Scientist: The target is a YlbF family regulator from Alicyclobacillaceae, possibly a single domain of it.

Target sequence: MNQSELWAETDELAELIIQSPEIVAFHEAEKHLKAHPKANQMMAELRELQAQVADFQARKVPPKHFLHLLKDSESLLEELEKIPEVIAFQRAQQNVNDLLKSVTDRLAQAVLSGVADDEEDNRI

Starting minibinder: DDDDEDDGGNYFREFFRRQIMDILESAIERLRKKKDELSRETIIIFLFAIINFFEKISIFLGGDDDDDDEVREEFKRMRKKVISLFK

Predicted starting complex, target first:
Amino acid sequence: MNQSELWAETDELAELIIQSPEIVAFHEAEKHLKAHPKANQMMAELRELQAQVADFQARKVPPKHFLHLLKDSESLLEELEKIPEVIAFQRAQQNVNDLLKSVTDRLAQAVLSGVADDEEDNRI
Amino acid sequence: DDDDEDDGGNYFREFFRRQIMDILESAIERLRKKKDELSRETIIIFLFAIINFFEKISIFLGGDDDDDDEVREEFKRMRKKVISLFK
Repeated sequence: MNQSELWAETDELAELIIQSPEIVAFHEAEKHLKAHPKANQMMAELRELQAQVADFQARKVPPKHFLHLLKDSESLLEELEKIPEVIAFQRAQQNVNDLLKSVTDRLAQAVLSGVADDEEDNRI
Repeated sequence: DDDDEDDGGNYFREFFRRQIMDILESAIERLRKKKDELSRETIIIFLFAIINFFEKISIFLGGDDDDDDEVREEFKRMRKKVISLFK
């Protein structure tokens, strides 16, 4: 099988995965999260805190000088993770992650079974 | 730097993309450990197929908030990494 045919087959697989319940649930959870103004504000604050930490790390500032930013980030994340829409989004992400890992495990197994292009059928 | 929007959506999306890339890197490492059992060409062909699959999924999951060109550049770098690891 040439590279072009293999890419077409992986495109077909991707189309099937896109229609999965896990992907549908992910988009629904994201829709609800986008509609939550407080969660979005908290996520923006968390991103800003982490950008400041990254800046200190890039400047090689000793960690004790930005430890308070790390603690603030941890506290904000803990509060954020109590919001039901955030919990649902993280759970949906986990489910998509598990699906992709399962597909990847199957593809890797097929590669190991099909050593040296033995011309097995195109099941990947 | 005209960053008038967030950097590709909500805070958790960046972690999600990183998790997806971790799955892909784990698959690459698994096949790398088996390189003595498979031809170099066979490994590269299948890894490119897996990368192509993940690229399409990542573009779809990005929706309107992600720049498709940034996603494609990330996977382009991954293809270069695979070539380098198995040359």

Colleague: All the structures and binding changes here are computed, and none is confirmed by measurement.

Scientist: The binder's Glu5, in its opening loop, has no steady contact with the target. Does Glu5→Leu weaken the interaction?

Colleague: No, the predicted interaction is essentially unaffected. Leu5 only grazes the target's Arg47, probably too little to matter. The starting design remains the parent.

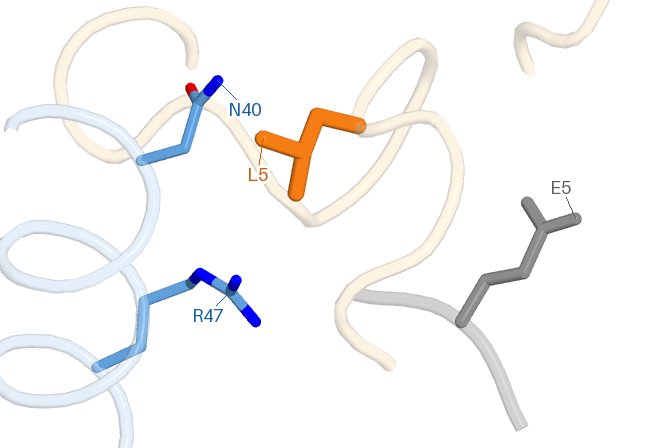
Glu5→Leu near the target's Asn40 and Arg47, with the old binder overlaid on the new pose; old side chains are gray, new ones orange and target residues blue. Only one of the repeated predictions is pictured each time, with dashes for its possible hydrogen bonds; the discussion ignores those that don't recur across predictions.

Scientist: Tyr11, in the binder's first helix, lies against the target's Met43, Leu46 and Gln50, and hydrogen-bonds to Gln50. Would Tyr11→Ile strengthen the grip?

Colleague: No, predicted binding stays roughly where it was, so the parent stands. Ile11 keeps only the Leu46 contact, which suggests that the ring and its hydrogen bond are dispensable.

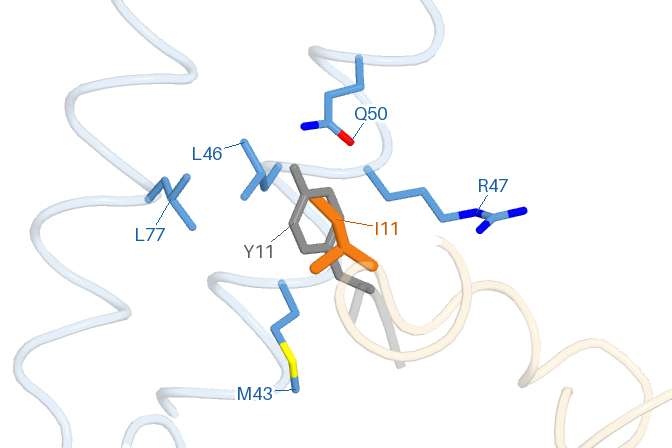
Tyr11→Ile with the target's Met43, Leu46 and Gln50.

Scientist: The binder's Ile20, in the same helix, rests on the target's Leu100. Is the Ile20→Leu variant better, worse or the same?

Colleague: Better, by prediction, and it becomes the parent. Leu20 touches the target's Asn97 and Leu100 only lightly, so contacts don't explain the gain. Leucine generally suits a helix better than isoleucine, which may help.

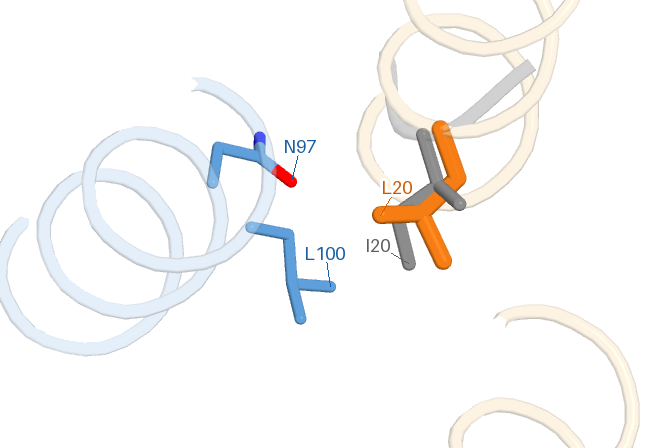
Ile20→Leu with the target's Asn97 and Leu100.

Scientist: The binder's Tyr11 now also touches the target's Arg47, and its Phe54, in the second helix, meets the target's Leu100. Does Tyr11→Phe with Phe54→Ala weaken the interaction?

Colleague: Yes, the prediction is far worse, with no reliable binding arrangement, and both are dropped. Since position 11 tolerates isoleucine, I suspect the hydrophobic bulk lost at 54, but this variant doesn't isolate it.

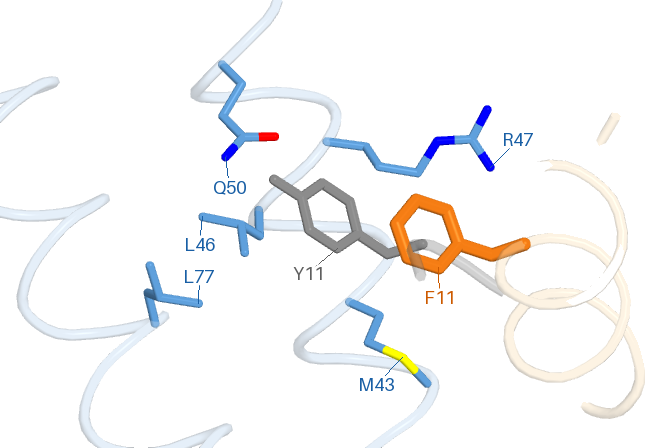
Tyr11→Phe with the target's Met43, Leu46, Arg47 and Gln50.

Scientist: Leu61, late in the binder's second helix, nestles against the target's Ile23 and Phe26. Would Leu61→Tyr strengthen the grip?

Colleague: No, the predicted grip is much weaker, and the binder's placement becomes uncertain. A larger ring with a polar hydroxyl may fit this hydrophobic patch poorly. Leu61 stays.

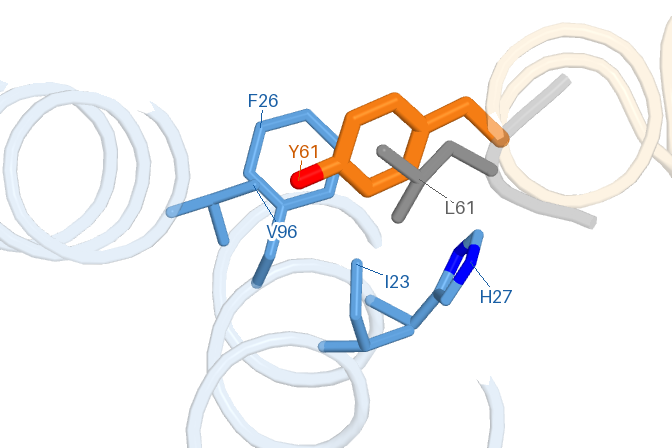
Leu61→Tyr with the target's Ile23, Phe26 and His27.

Scientist: The binder's Leu20 brushes the target's Asn97 and Leu100. Its second-helix Lys56 forms salt bridges with the target's Asp11 and Glu15 and lies along Ala14 and Ile18. Is Leu20→Phe with Lys56→Gly better, worse or the same?

Colleague: Far worse in the prediction, with no dependable docking, so neither is kept. Glycine gives up the charge pairing and tends to loosen helices, while phenylalanine could crowd the interface. Either might be responsible.

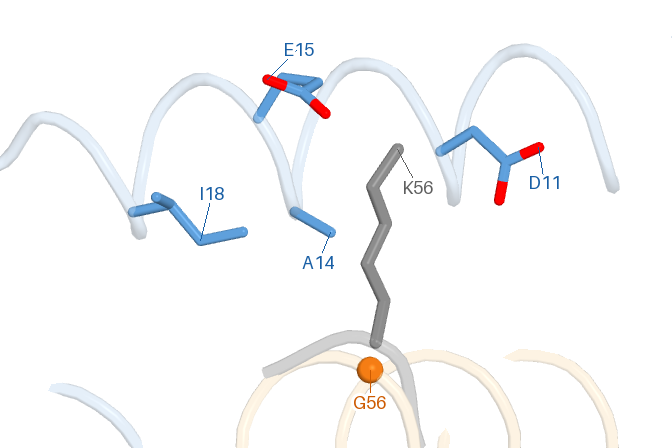
Lys56→Gly with the target's Asp11, Ala14, Glu15 and Ile18.

Scientist: The binder's first-helix Phe12 sits among the target's Met43, Leu77, Leu80, Val86, Phe89 and Gln90, and its backbone hydrogen-bonds to Gln93. The binder's second-helix Ile50 touches the target's Thr104. Does Phe12→Lys with Ile50→Met weaken the interaction?

Colleague: Yes, predicted binding drops sharply, and no trustworthy complex emerges. Putting a charge into that largely hydrophobic pocket is a plausible cause, though Met50 may contribute. The parent stays.

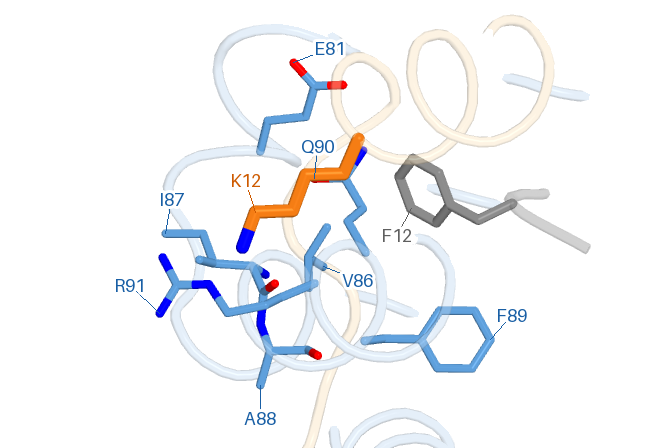
Phe12→Lys, overlaid on the earlier design's pose, near the target's Val86, Phe89 and Gln90.

Scientist: Leu31, late in the binder's first helix, leans on the target's Leu112. Would Leu31→Met strengthen the grip?

Colleague: Yes, it strengthens predicted binding and is carried forward. Met31 itself just skims the target's Ala108. The binder's Ile50 gains the target's Leu107, while its Phe16 loses the target's Phe26 and its Gln19 loses a hydrogen bond to Asn97. Flexible methionine may let the helices settle differently, but the contacts give no clear reason.

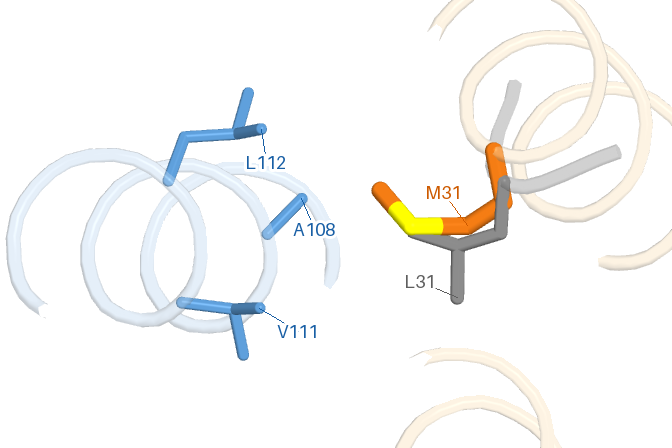
Leu31→Met with the target's Ala108, Val111 and Leu112.

Scientist: Gln19, in the binder's first helix, lies against the target's Asn97. Is Gln19→Tyr better, worse or the same?

Colleague: Worse, as modelled, so Gln19 stays. Tyr19 still meets Asn97, but the binder's Phe12 loses the target's Leu80. A bulky ring on this polar surface may nudge the helix out of place.

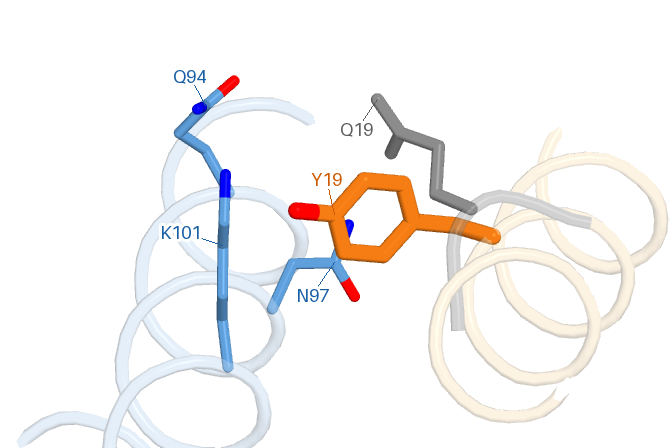
Gln19→Tyr with the target's Gln94, Asn97 and Lys101.

Scientist: The binder's Asp7, in the opening loop, grazes the target's Arg47, and its first-helix Glu37 grazes the target's Val115. Does Asp7→Gly with Glu37→Thr weaken the interaction?

Colleague: No, the computed interaction hardly changes, and neither is adopted. Gly7 hydrogen-bonds to Arg47 through its backbone, Thr37 has no lasting contact, and the binder's Phe16 regains the target's Phe26. Both changed positions seem peripheral.

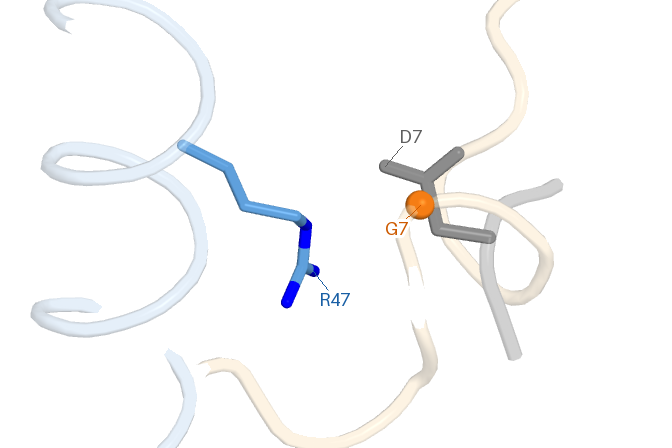
Asp7→Gly with the target's Arg47.

Scientist: The binder's Glu5 still has no steady partner, while its second-helix Phe53 touches the target's Leu13, Ala14, Ile17, Leu100 and Val103. Would Glu5→Leu with Phe53→Leu strengthen the grip?

Colleague: Yes, predicted binding strengthens, and both join the parent. Leu53 fits against the target's Thr10, Leu13, Ala14 and Ile17. The binder's Gln19 recovers its hydrogen bond, though its Ile57 loses the target's Ala14. Leu5 makes no steady contact and was neutral alone in the starting design, so Leu53 is the likelier source, perhaps because a smaller hydrophobic group seats more easily.

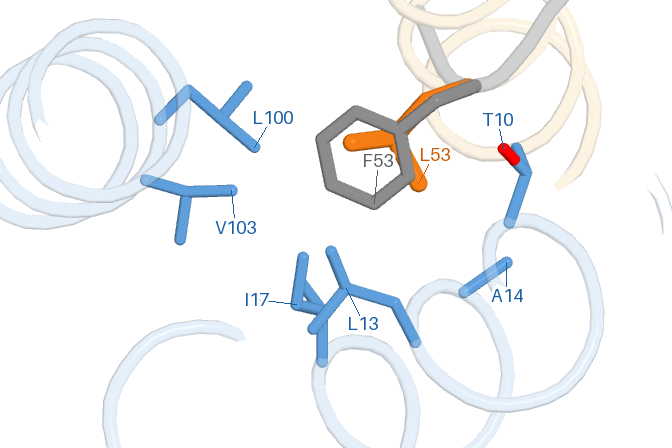
Phe53→Leu with the target's Thr10, Leu13, Ala14 and Ile17.

Scientist: The binder's Glu37, at the end of its first helix, now has no consistent target contact. Is Glu37→Lys better, worse or the same?

Colleague: About the same by prediction, so Glu37 stays. Lys37 brushes the target's Val115, and the binder's Leu38 settles against it too. With no charged partner in contact, reversing the charge probably matters little.

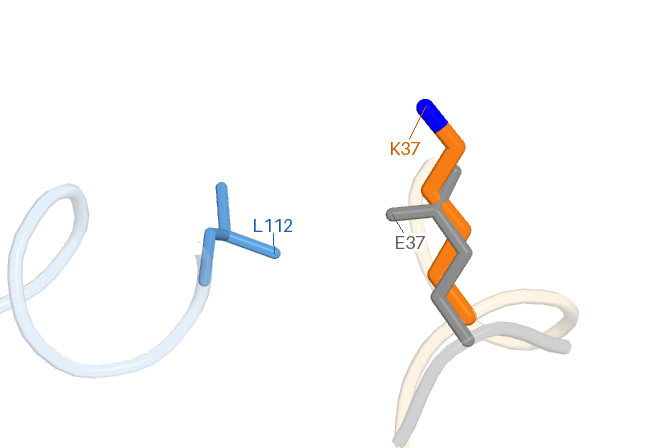
Glu37→Lys near the target's Leu112.

Scientist: The binder's first-helix Arg13 lies on the target's Phe26 and forms a salt bridge with Glu30. Its second-helix Ile45 touches the target's Gln3 and Leu6. Does Arg13→Asn with Ile45→Asn weaken the interaction?

Colleague: No, the predicted interaction tightens, and this becomes the parent. Asn13 hydrogen-bonds to the target's Gln93, while Asn45 keeps only faint contact with Gln3 and Leu6. The binder's Ile57 regains the target's Ala14, but its Tyr11 loses the hydrogen bond to Gln50 and its Ile50 loses Leu107. The new amide pairing may outweigh the salt bridge, though the two changes can't be separated.

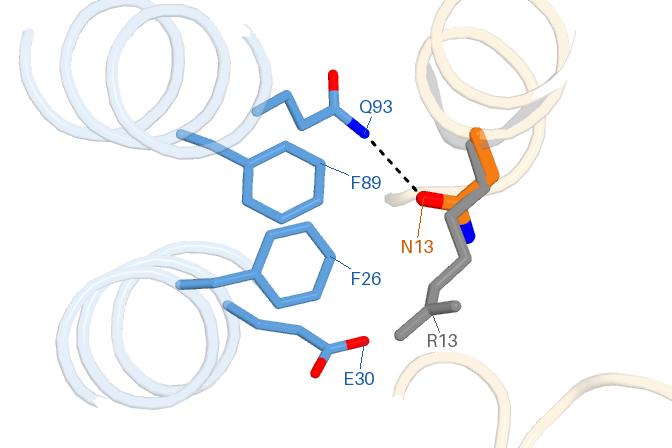
Arg13→Asn with the target's Phe26, Glu30 and Gln93.

Scientist: The binder's first-helix Phe16 covers the target's Gln93, Val96 and Asn97, and its second-helix Asn52 meets the target's Trp7. Would Phe16→Arg with Asn52→Phe strengthen the grip?

Colleague: No, it weakens the modelled grip, and both are discarded. Phe52 still meets Trp7, but Arg16 retains only Gln93. The binder's Asn13 loses its hydrogen bond, its Phe12 loses the target's Leu77, and its Arg30 loses Ala108. Arginine may cover Val96 poorly and unsettle the first helix, but Phe52 could share the blame.

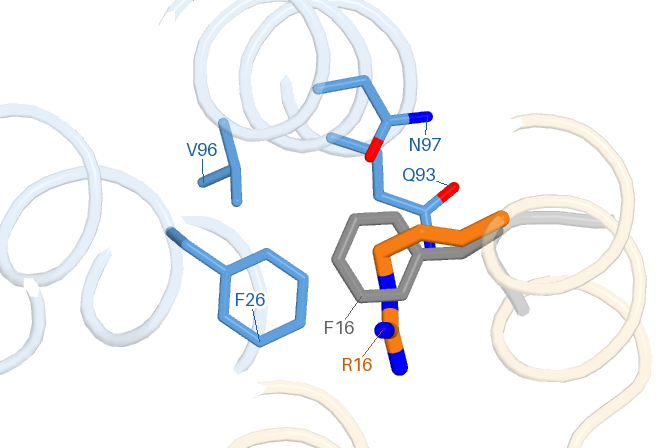
Phe16→Arg with the target's Gln93, Val96 and Asn97.

Scientist: The binder's Tyr11 now touches just the target's Leu46. Is Tyr11→Val better, worse or the same?

Colleague: Much the same in the prediction, so Tyr11 stays. Val11 reaches the target's Met43, Leu46 and Arg47. As with isoleucine, a modest hydrophobic side chain seems sufficient.

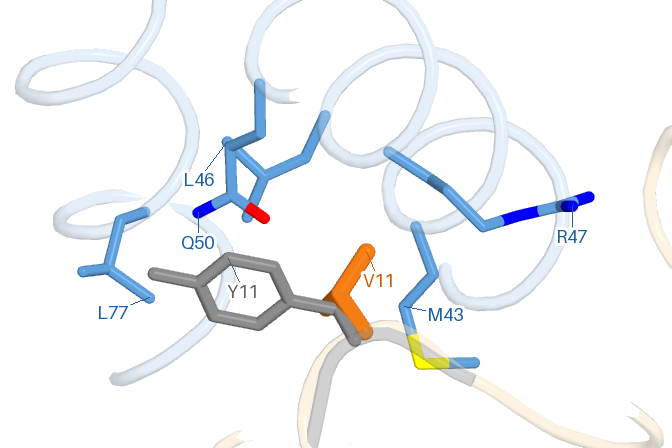
Tyr11→Val with the target's Met43, Leu46 and Arg47.

Scientist: The binder's Asp7 now lacks a steady contact. Its first-helix Arg30 forms a salt bridge with the target's Asp105 and lies on Ala108. Does Asp7→Arg with Arg30→Thr weaken the interaction?

Colleague: No, predicted binding is essentially unaffected, and the parent stands. Arg7 makes a backbone hydrogen bond to the target's Arg47, Thr30 skims Leu112, and the binder's Ile50 regains the target's Leu107. Either the salt bridge adds little or the new contacts offset its loss.

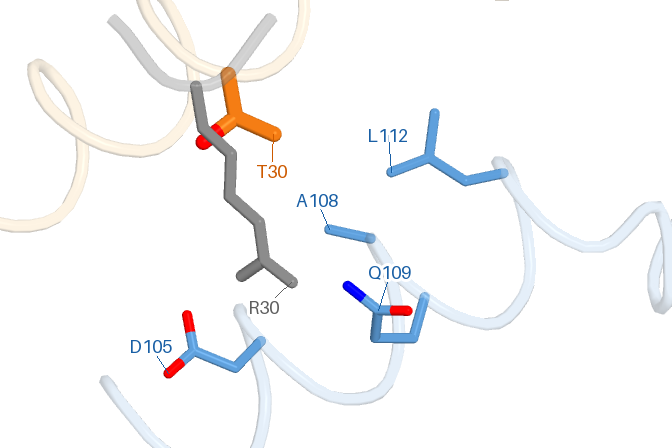
Arg30→Thr, in the paired variant, with the target's Asp105, Ala108 and Leu112.

Scientist: Would Arg30→Thr alone, giving up those same Asp105 and Ala108 contacts, strengthen the grip?

Colleague: No, computed binding stays about level, so Arg30 remains. Thr30 again skims the target's Leu112, and the binder's Leu5 picks up the target's Asn40. The salt bridge looks dispensable even without Arg7, perhaps because water competes for the charges.

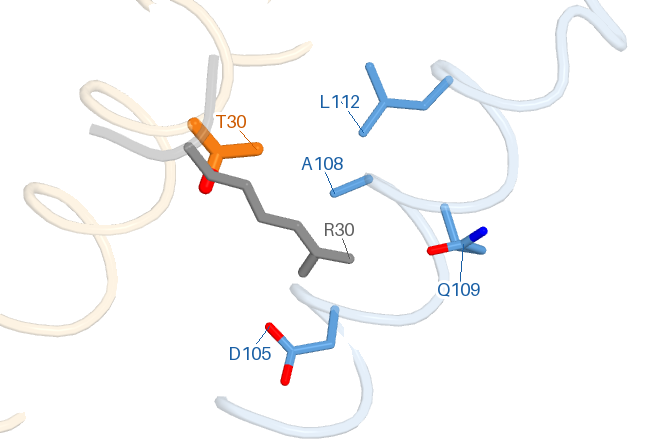
Arg30→Thr alone, with the target's Asp105, Ala108 and Leu112.

Scientist: Which design comes out best overall?

Colleague: The one carrying Glu5→Leu, Arg13→Asn, Ile20→Leu, Leu31→Met, Ile45→Asn and Phe53→Leu. It is predicted to bind far better than the start, with a confidently modelled interface.

Final sequence: DDDDLDDGGNYFNEFFRRQLMDILESAIERMRKKKDELSRETIINFLFAIINLFEKISIFLGGDDDDDDEVREEFKRMRKKVISLFK

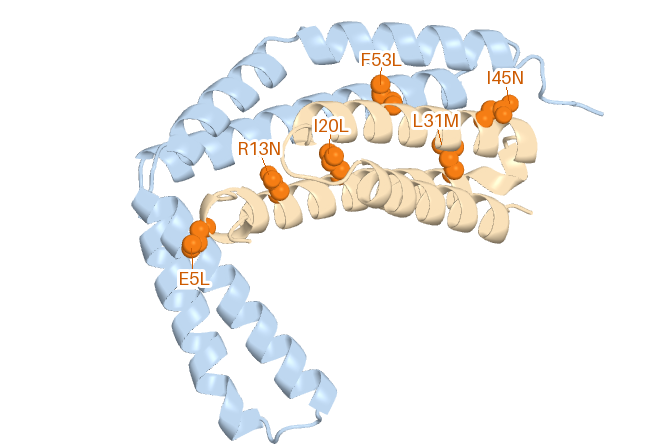
The whole final complex, with the target pale blue, the binder pale orange and side chains that differ from the start as orange spheres.

Scientist: So what does this target want from a binder?

Colleague: The predictions favor two helices with well-fitted hydrophobic faces. On the binder's first helix, Phe12 fills the pocket around the target's Leu77, Leu80, Val86 and Phe89, Phe16 covers Val96, Leu20 meets Leu100, and Met31 reaches Leu112. The binder's Asn13 and Gln19 supply amide partners for the target's Gln93 and Asn97.

On the second helix, they favor aliphatic side chains at 53, 57 and 61, against the target's Leu13, Ala14, Ile17, Ile18, Ile23 and Phe26. The binder's Phe54 rests on the target's Leu100, and its Lys56 pairs with the target's Asp11.

They disfavor tyrosine at binder positions 19 and 61. Charges at 12 or 16, and cutting back 54 or 56, also look risky, though those appear only in paired changes. Binder positions 5, 7, 30 and 37 seem tolerant, and 11 accepts smaller hydrophobic residues. Overall, fit appears to matter more than side-chain size or keeping every salt bridge.